# A nanobody against oxidized purine nucleoside triphosphate hydrolase

The target is oxidized purine nucleoside triphosphate hydrolase from Mucoromycotina.

Target sequence: MALVTSKKLLTLVLVMDKDGDDKQVGFGGKVEKGETIEQGARRELLEEAEIEATDMERVGMLMFTFENDPVGLETHVFIATSYKGTPTETEEMRPKWYAFDQIPFDQMWSDDKYWFPFVLKHQHFSGHFHFGEDQKTILKHDLSAIQQGDTLQPGFQLDKICL

Starting nanobody, numbered sequentially rather than by an antibody scheme: QVQLQESGGGLVQAGGSLRLSCAASRSIDNIHSENWYRQPPGMQRELVATIFGDGSTKYADSVKGRFTISRDRARNTVYLQMNSLKPEDTGVYYCNAELYVTMGVPGLEYWGQGTQVTVSS

A model of the two together, with the target as the first chain:
């Protein structure tokens, strides 16, 4: 087990079709120097899918740590329910929409099935997932709801499959 | 923790070839992309070539048709085959790996130490 001595900020934005069939797409990456976490989230959406969020809300925070690795990833989870443009394939990403009840958790990252239900229930959350050296196996995790009066707004997600 | 080590750099005449290697300290299952960057003298580091987890590739316009990125999963090694080298290809070449975390976000990043390539005219 290694102590975390280096922290990186990440964003994950879930795009929801608020007027459609409860479909979603997820995007994200590192927060760059000189930008706020929200600015990073908006930039990643534009770069990866050529959309601009017009209604975006932070709904969760996840810490990821890895056995024998000093890096920790502080991941801020947002939902985007109003946006300009249409998620389109870029050289970096091929977005796919999934109905909420058809999300293929068994083909996704092992942590997703634990925290995604909070998003679907509009419940803010925070958590910590500690992975093994393979960076895939969860060795332990904690996950807690945050009461609605303690955060700005409840949250959400769209998922993206990189198979 | 993943450690990356480049090798294969050196001095070569214009028109020649080199193959760079980037060896990872262990196998990696959660690859988003593996990349080669270069830093020409007095200039900023620039992306040269990418190989994604699914094996698809992309290249900077300046190297298309001359450079080929490839992956040997059994040896945990990524290669950059550089043909028809030009003096402007001179620089320090760095390998980089971006790894997935939750929801397929490329959140982990590792860099090698760099290897010098010098192309003389």
């Amino acid at each position: 087990m290694a102590l975390v001595t280096s922290k990186k900020l990440l964003t994950l934005v879930l795009v929801m079709d608020k007027d459609g069939d409860d479909k979603q797409v997820g995007f994200g990456g590192k927060v760059e120097k000189g930008e706020t976490i929200e600015q990073g989230a908006r930039r990643e959406l534009l770069e990866e899918a050529e959309i601009e969020a017009t209604d975006m809300e932070r709904v969760g925070m996840l810490m990821f740590t890895f056995e024998n690795d000093p890096v920790g990833l502080e991941t801020h989870v947002f939902i985007a329910t109003s946006y300009k443009g249409t998620p389109t394939e870029t050289e970096e990403m091929r977005p796919k929409w999934y109905a909420f009840d058809q999300i293929p958790f068994d083909q996704m990252w092992s942590d997703d099935k634990y925290w995604f239900p909070f998003v679907l229930k509009h419940q803010h959350f925070s958590g910590h997932f500690h992975f093994g050296e393979d960076q895939k196996t969860i060795l332990k995790h904690d996950l807690s709801a945050i009461q609605q009066g303690d955060t700005l707004q409840p949250g959400f997600q769209l998922d993206k499959i990189c198979l | 923790q993943v450690q990356l080590q480049e090798s294969g750099g050196g001095l070569v005449q214009a028109g020649g070839s080199l193959r760079l290697s980037c060896a990872a300290s262990r196998s990696i299952d959660n690859i988003h992309s593996e990349n080669w960057y270069r830093q020409p003298p007095g200039m900023q580091r620039e992306l040269v070539a990418t190989i994604f987890g699914d094996g698809s590739t992309k290249y900077a316009d300046s190297v298309k048709g001359r450079f080929t990125i490839s992956r040997d999963r059994a040896r945990n090694t990524v290669y950059l085959q550089m043909n028809s080298l030009k003096p402007e290809d001179t620089g320090v070449y760095y390998c980089n790996a971006e790894l997935y975390v939750t929801m397929g976000v490329p959140g982990l990043e590792y860099w090698g130490q760099g290897t010098q390539v010098t192309v003389s005219s």

Every structure and binding outcome here is a computational prediction, and none has been measured.

## CDR3 beside the target's Gln135

The first round is Y110H. The binder's Tyr110, in CDR3, hydrogen-bonds to Asp69 and Gln135, on separate loops of the target. Does the edit leave predicted binding intact?

No, it is predicted to impair binding. The variant cannot be placed on the target with confidence, so its contacts are unknown. Histidine can also form hydrogen bonds, but it is shorter than tyrosine and probably cannot reach the same partners. Tyr110 stays.

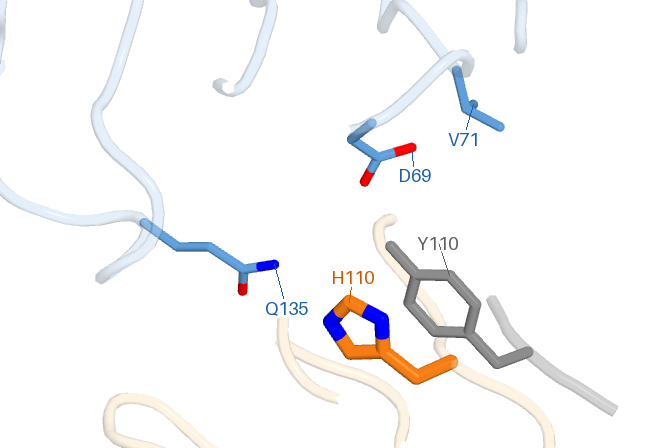
Y110H beside Asp69, Val71 and Gln135, with the old side chain in gray, the new one in orange and the target's residues in blue. Each close-up shows one of several predicted models, with close polar atoms joined by dashes; the text counts only contacts that most of the models share.

The next round, L99R, changes a CDR3 leucine that only grazes the target's Gln135. Would you expect it to raise affinity, lower it or make no difference?

It lowers predicted affinity, and no dependable pose emerges. So faint a contact does not explain the loss. Perhaps Leu99 helps support the binder's own loop, a job that a long, charged arginine would do poorly. The starting design is still the current lead.

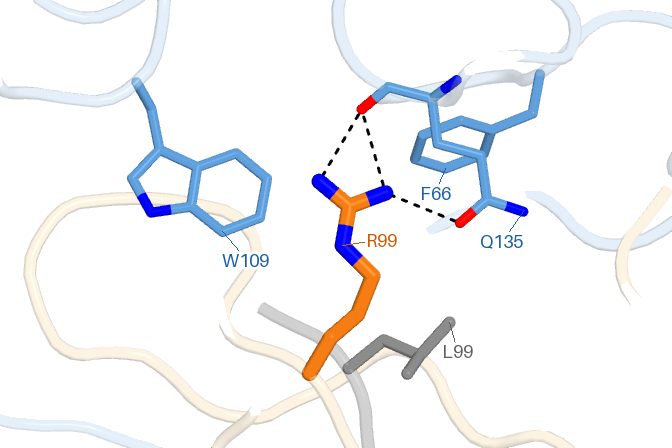
L99R with the target's Phe66, Trp109 and Gln135.

## CDR2 at the edge of the interface

In CDR2, the binder's Phe52 just brushes the target's Glu91. Would the F52M variant be expected to bind less well than the current lead?

No, it is predicted to bind better, and F52M is carried forward. Met52 makes no consistent contact with the target, and the differences appear elsewhere: the binder's Glu98 gains a salt bridge to the target's Lys30, while the binder's Met103 loses its packing against the target's Met108. Exchanging a rigid ring for a flexible chain may let the binder settle a little differently, though nothing at position 52 itself accounts for the gain.

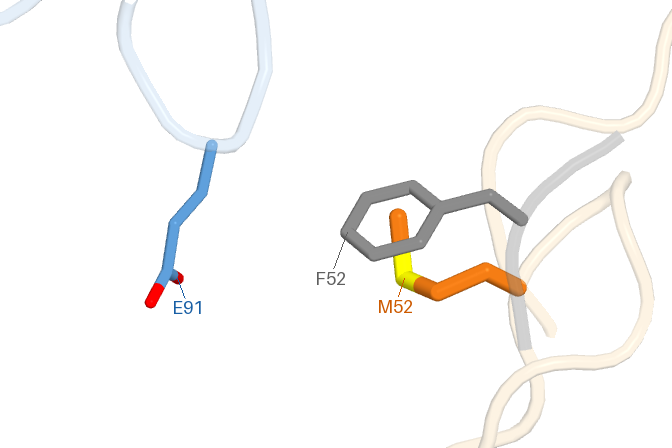
F52M with the target's Glu91.

## CDR1 and the target's loops

The binder's Asn30, in CDR1, rests against the target's Trp109 and hydrogen-bonds to its Gln135. If N30Y goes in, is the modelled complex more stable or less?

Less stable, and the binder's position becomes uncertain. A tyrosine ring might seem a good partner for tryptophan, but its hydroxyl lies much farther from the backbone than asparagine's amide does. The likely cost is a short polar link that the larger residue cannot reproduce.

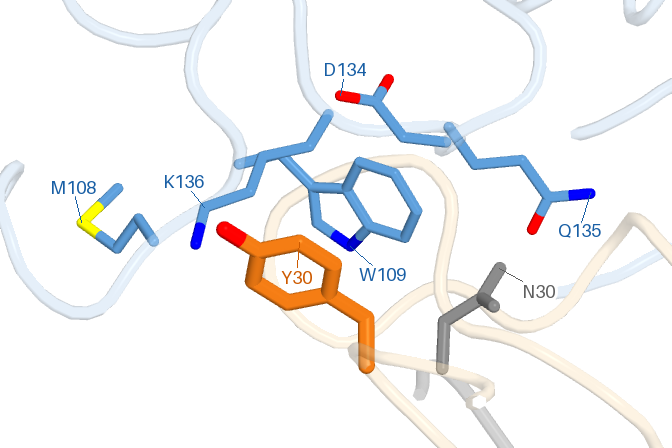
N30Y among the target's Met108, Trp109, Asp134, Gln135 and Lys136.

Next door, the binder's Asp29 forms a salt bridge with the target's Lys136 in the current lead. Does D29H leave predicted binding better or worse?

Worse, with no reliable arrangement of the complex to inspect. Histidine is mostly uncharged at neutral pH, so the edit probably gives up the attraction to lysine while adding a bulkier group. Asp29 is kept.

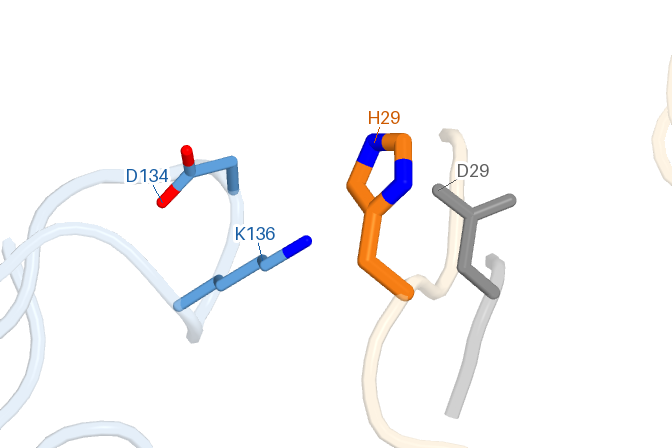
D29H near the target's Asp134 and Lys136.

With N30V we return to the asparagine that touches the target's Trp109 and hydrogen-bonds to its Gln135. Valine is close to it in size. Is predicted affinity preserved?

No, it drops, and the model again leaves the pose unresolved. Valine's side chain cannot hydrogen-bond at all. Taken with tyrosine, this suggests that position 30 needs both compactness and a polar group, which asparagine supplies together.

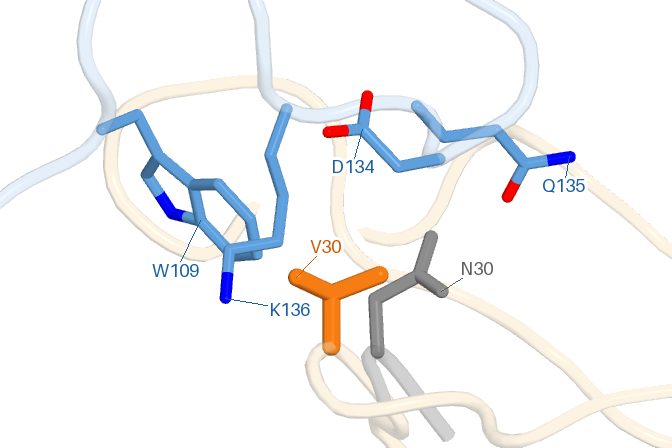
N30V with the target's Trp109, Asp134, Gln135 and Lys136.

The binder's Arg26, also in CDR1, hydrogen-bonds to the backbone of the target's Glu133 and lies against its Asp134. R26K keeps the positive charge. Does binding come through intact in the prediction?

No, predicted binding is severely impaired, and the variant finds no convincing fit. Charge alone appears insufficient. Arginine reaches farther than lysine and ends in a flat group that can donate hydrogen bonds in several directions, which may be what holding this target loop requires.

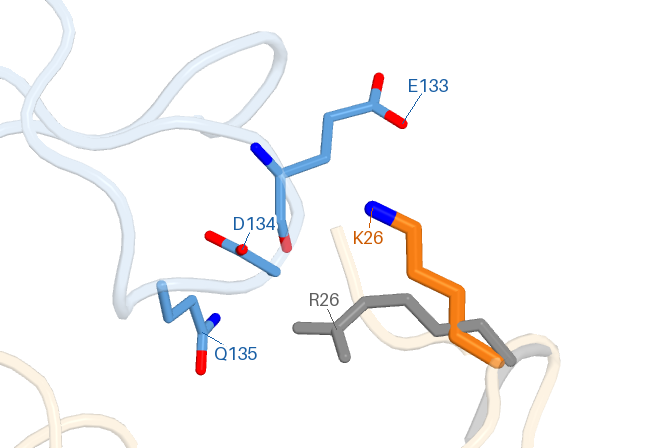
R26K, with the variant laid onto the earlier design's pose, beside the target's Glu133, Asp134 and Gln135.

## CDR3 against the target's strands and Trp109

The binder's Val105 sits against Gly28 and Gly29 in a strand of the target. How would you class the predicted effect of V105F on affinity: enhancing, reducing or neutral?

Strongly reducing, and no trustworthy pose remains. Glycines have no side chains, so valine is lying close to the target's backbone. A phenylalanine ring probably needs more room than this surface offers and would push the loop away.

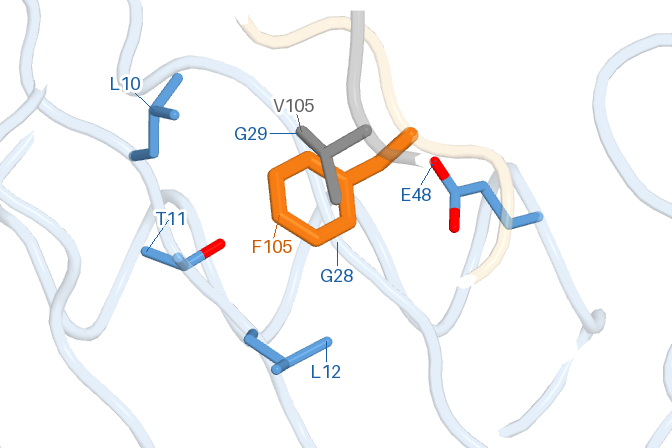
V105F with the target's Leu10, Thr11, Leu12, Gly28, Gly29 and Glu48.

Farther along CDR3, the binder's Gly107 makes only glancing contact with the target's Leu10 and Leu73. Should we expect the G107W variant to bind less well than the current lead?

Yes, it is predicted to bind far less well, and its placement is in doubt. The nearby leucines could in principle welcome a hydrophobic group, but light contact does not prove there is space for one. Glycine may be allowing a close approach, or a backbone bend that other residues resist.

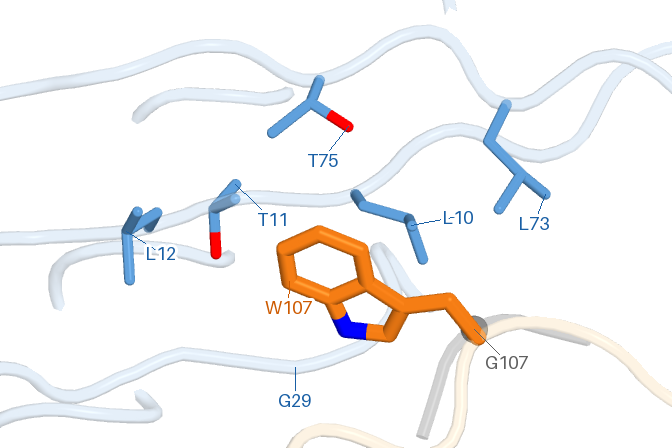
G107W with the target's Leu10, Thr11, Leu12, Gly29, Leu73 and Thr75.

The binder's Val101 packs against Leu73, on a target strand. V101T keeps nearly the same shape, replacing a methyl group with a hydroxyl. Does the computed complex gain or lose stability?

It loses a great deal, and the two proteins no longer take up a well-defined arrangement. Since size hardly changes, polarity is the likely cause. A hydroxyl pressed against leucine would give up its water without finding a hydrogen-bond partner there.

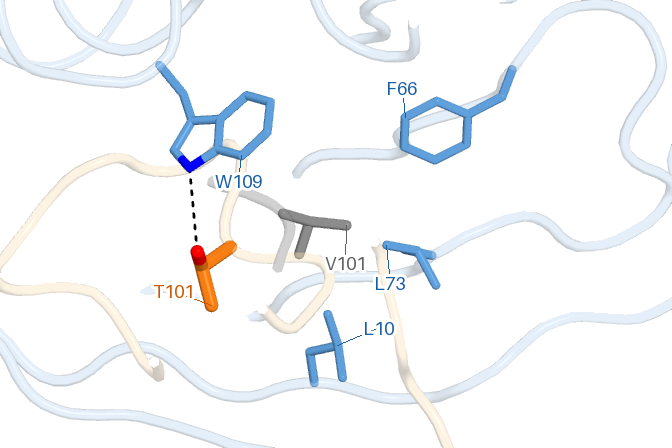
V101T with the target's Leu10, Phe66, Leu73 and Trp109.

V101R replaces the same valine, still against the target's Leu73, with a long, positively charged side chain. Is the binder expected to do better or worse than the current lead?

Far worse, with no pose firm enough to read contacts from. The target does have an acidic Asp111 in the vicinity, but arginine would have to fit its bulk and charge among largely hydrophobic neighbours. Both replacements point to a site that prefers a nonpolar side chain, and Val101 stays.

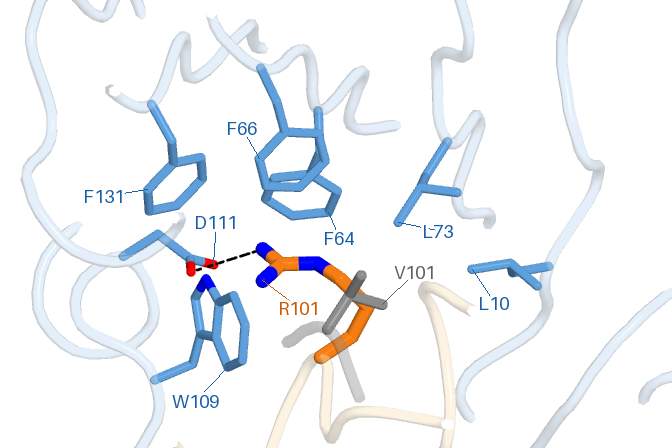
V101R with the target's Leu10, Phe64, Phe66, Leu73, Trp109, Asp111 and Phe131.

L99V revisits the binder's leucine that skims the target's Gln135, this time with a smaller hydrophobic residue. Does predicted affinity hold?

No, it falls steeply, and the binding mode becomes unclear. Contacts with the target still offer little explanation. Because both arginine and valine do worse here, leucine's particular shape may matter for organising CDR3. Valine is shorter and branches next to the backbone, either of which could disturb the loop.

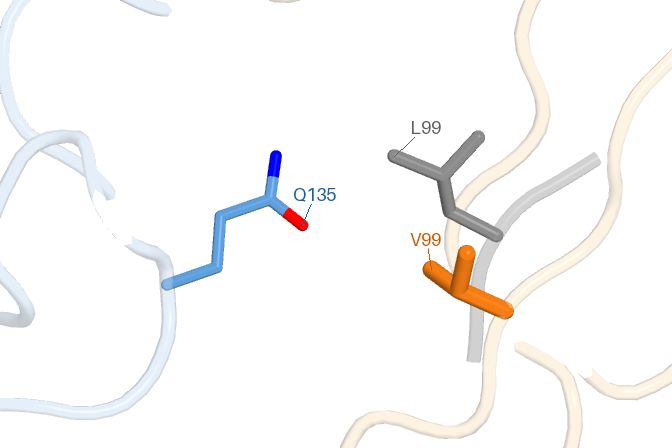
L99V with the target's Gln135.

The binder's Tyr100 lies against the target's Trp109. Y100L exchanges its aromatic ring and hydroxyl for a smaller aliphatic side chain. Is predicted binding left intact?

Yes, and it is predicted to improve greatly, so Y100L joins F52M in the current lead. Leu100 still packs against the target's Trp109. The binder's Met103 gains packing against the target's Gly26 and Phe27, and trades its packing on the target's Asp112 for a backbone hydrogen bond to that residue. In CDR1, Asp29 loses its salt bridge to the target's Lys136, and Asn30 no longer rests on the target's Trp109.

A plausible reading is that leucine keeps the hydrophobic contact while letting CDR3 seat itself better, enough to outweigh the losses in CDR1.

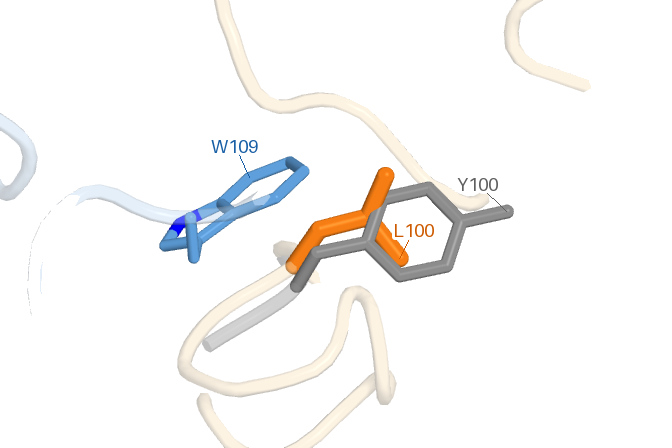
Y100L with the target's Trp109.

In this new current lead, the binder's Gly107 lightly touches the target's Lys30 as well as its Leu10 and Leu73. Is G107E predicted to enhance affinity, reduce it or leave it alone?

It reduces predicted affinity sharply, and the model cannot settle on a pose. Glutamate could in principle pair with the lysine, but the binder's Glu98 and Glu109 already do. As with tryptophan, the trouble may lie in having a side chain here at all.

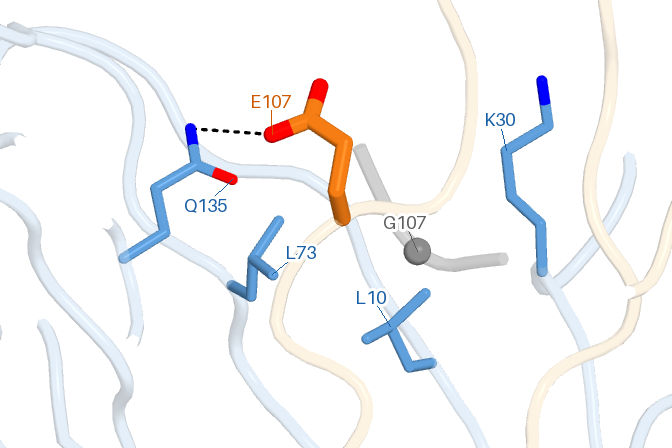
G107E with the target's Leu10, Lys30, Leu73 and Gln135.

G107M puts a flexible, uncharged side chain on that same glycine, at the fringe of the target's Leu10, Lys30 and Leu73. Would this variant be expected to bind less well than the current lead?

Yes, the prediction is much weaker binding, again without a credible pose. Aromatic, acidic and flexible hydrophobic replacements all fare badly, which suggests a need for glycine's small size or backbone freedom. Gly107 stays.

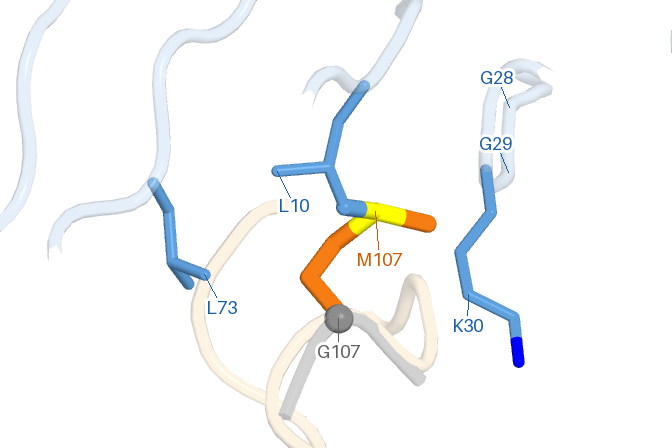
G107M with the target's Leu10, Gly28, Gly29, Lys30 and Leu73.

## The whole interface

The best design overall carries F52M/Y100L. It is predicted to bind far better than the starting nanobody, although its modelled interface is only moderately confident.

Final sequence: QVQLQESGGGLVQAGGSLRLSCAASRSIDNIHSENWYRQPPGMQRELVATIMGDGSTKYADSVKGRFTISRDRARNTVYLQMNSLKPEDTGVYYCNAELLVTMGVPGLEYWGQGTQVTVSS

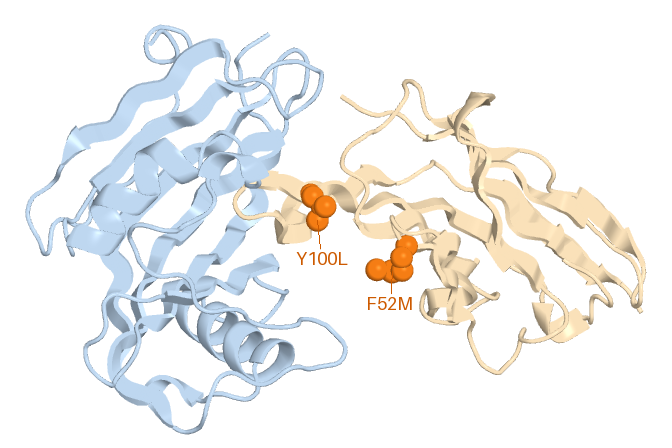
The final complex, with the target in pale blue, the binder in pale orange and the side chains that differ from the start as orange spheres.

So what does this target want? The predictions favor a largely hydrophobic CDR3 laid against its strands and nearby helical residues. The binder's Leu100 meets the target's Trp109, Val101 meets Leu73, and Val105 meets Leu12 and Gly28. The binder's Met103 reaches among the target's Leu12, Leu14, Gly26, Phe27, Trp115 and Phe116, while its Leu108 covers the target's Phe66, Val71, Leu73 and Gln135.

Polar groups secure this core. The binder's Thr102 hydrogen-bonds to the target's Asp111 and Asp112, and its Glu98 and Glu109 pair with the target's Lys30. The binder's Arg26, Asn30 and Tyr110 all hydrogen-bond to the target's Gln135, with Arg26 also holding the target's Glu133 backbone and Tyr110 its Asp69. The roles of binder residues 98, 102, 103, 108 and 109 rest on modelled contacts alone, since none was edited.

Among the binder side chains tried, the predictions favor arginine at 26, asparagine at 30 and tyrosine at 110 for polar reach, and leucine at 100 and valine at 101 and 105 for compact packing. They also favor Met52, Leu99 and Gly107, which touch the target little or not at all, and Asp29 over histidine, although its salt bridge is absent from the final model. They argue against polarity at 101, a bulky ring at 105, added side chains at 107, and assuming that a similar-looking residue will do the same job.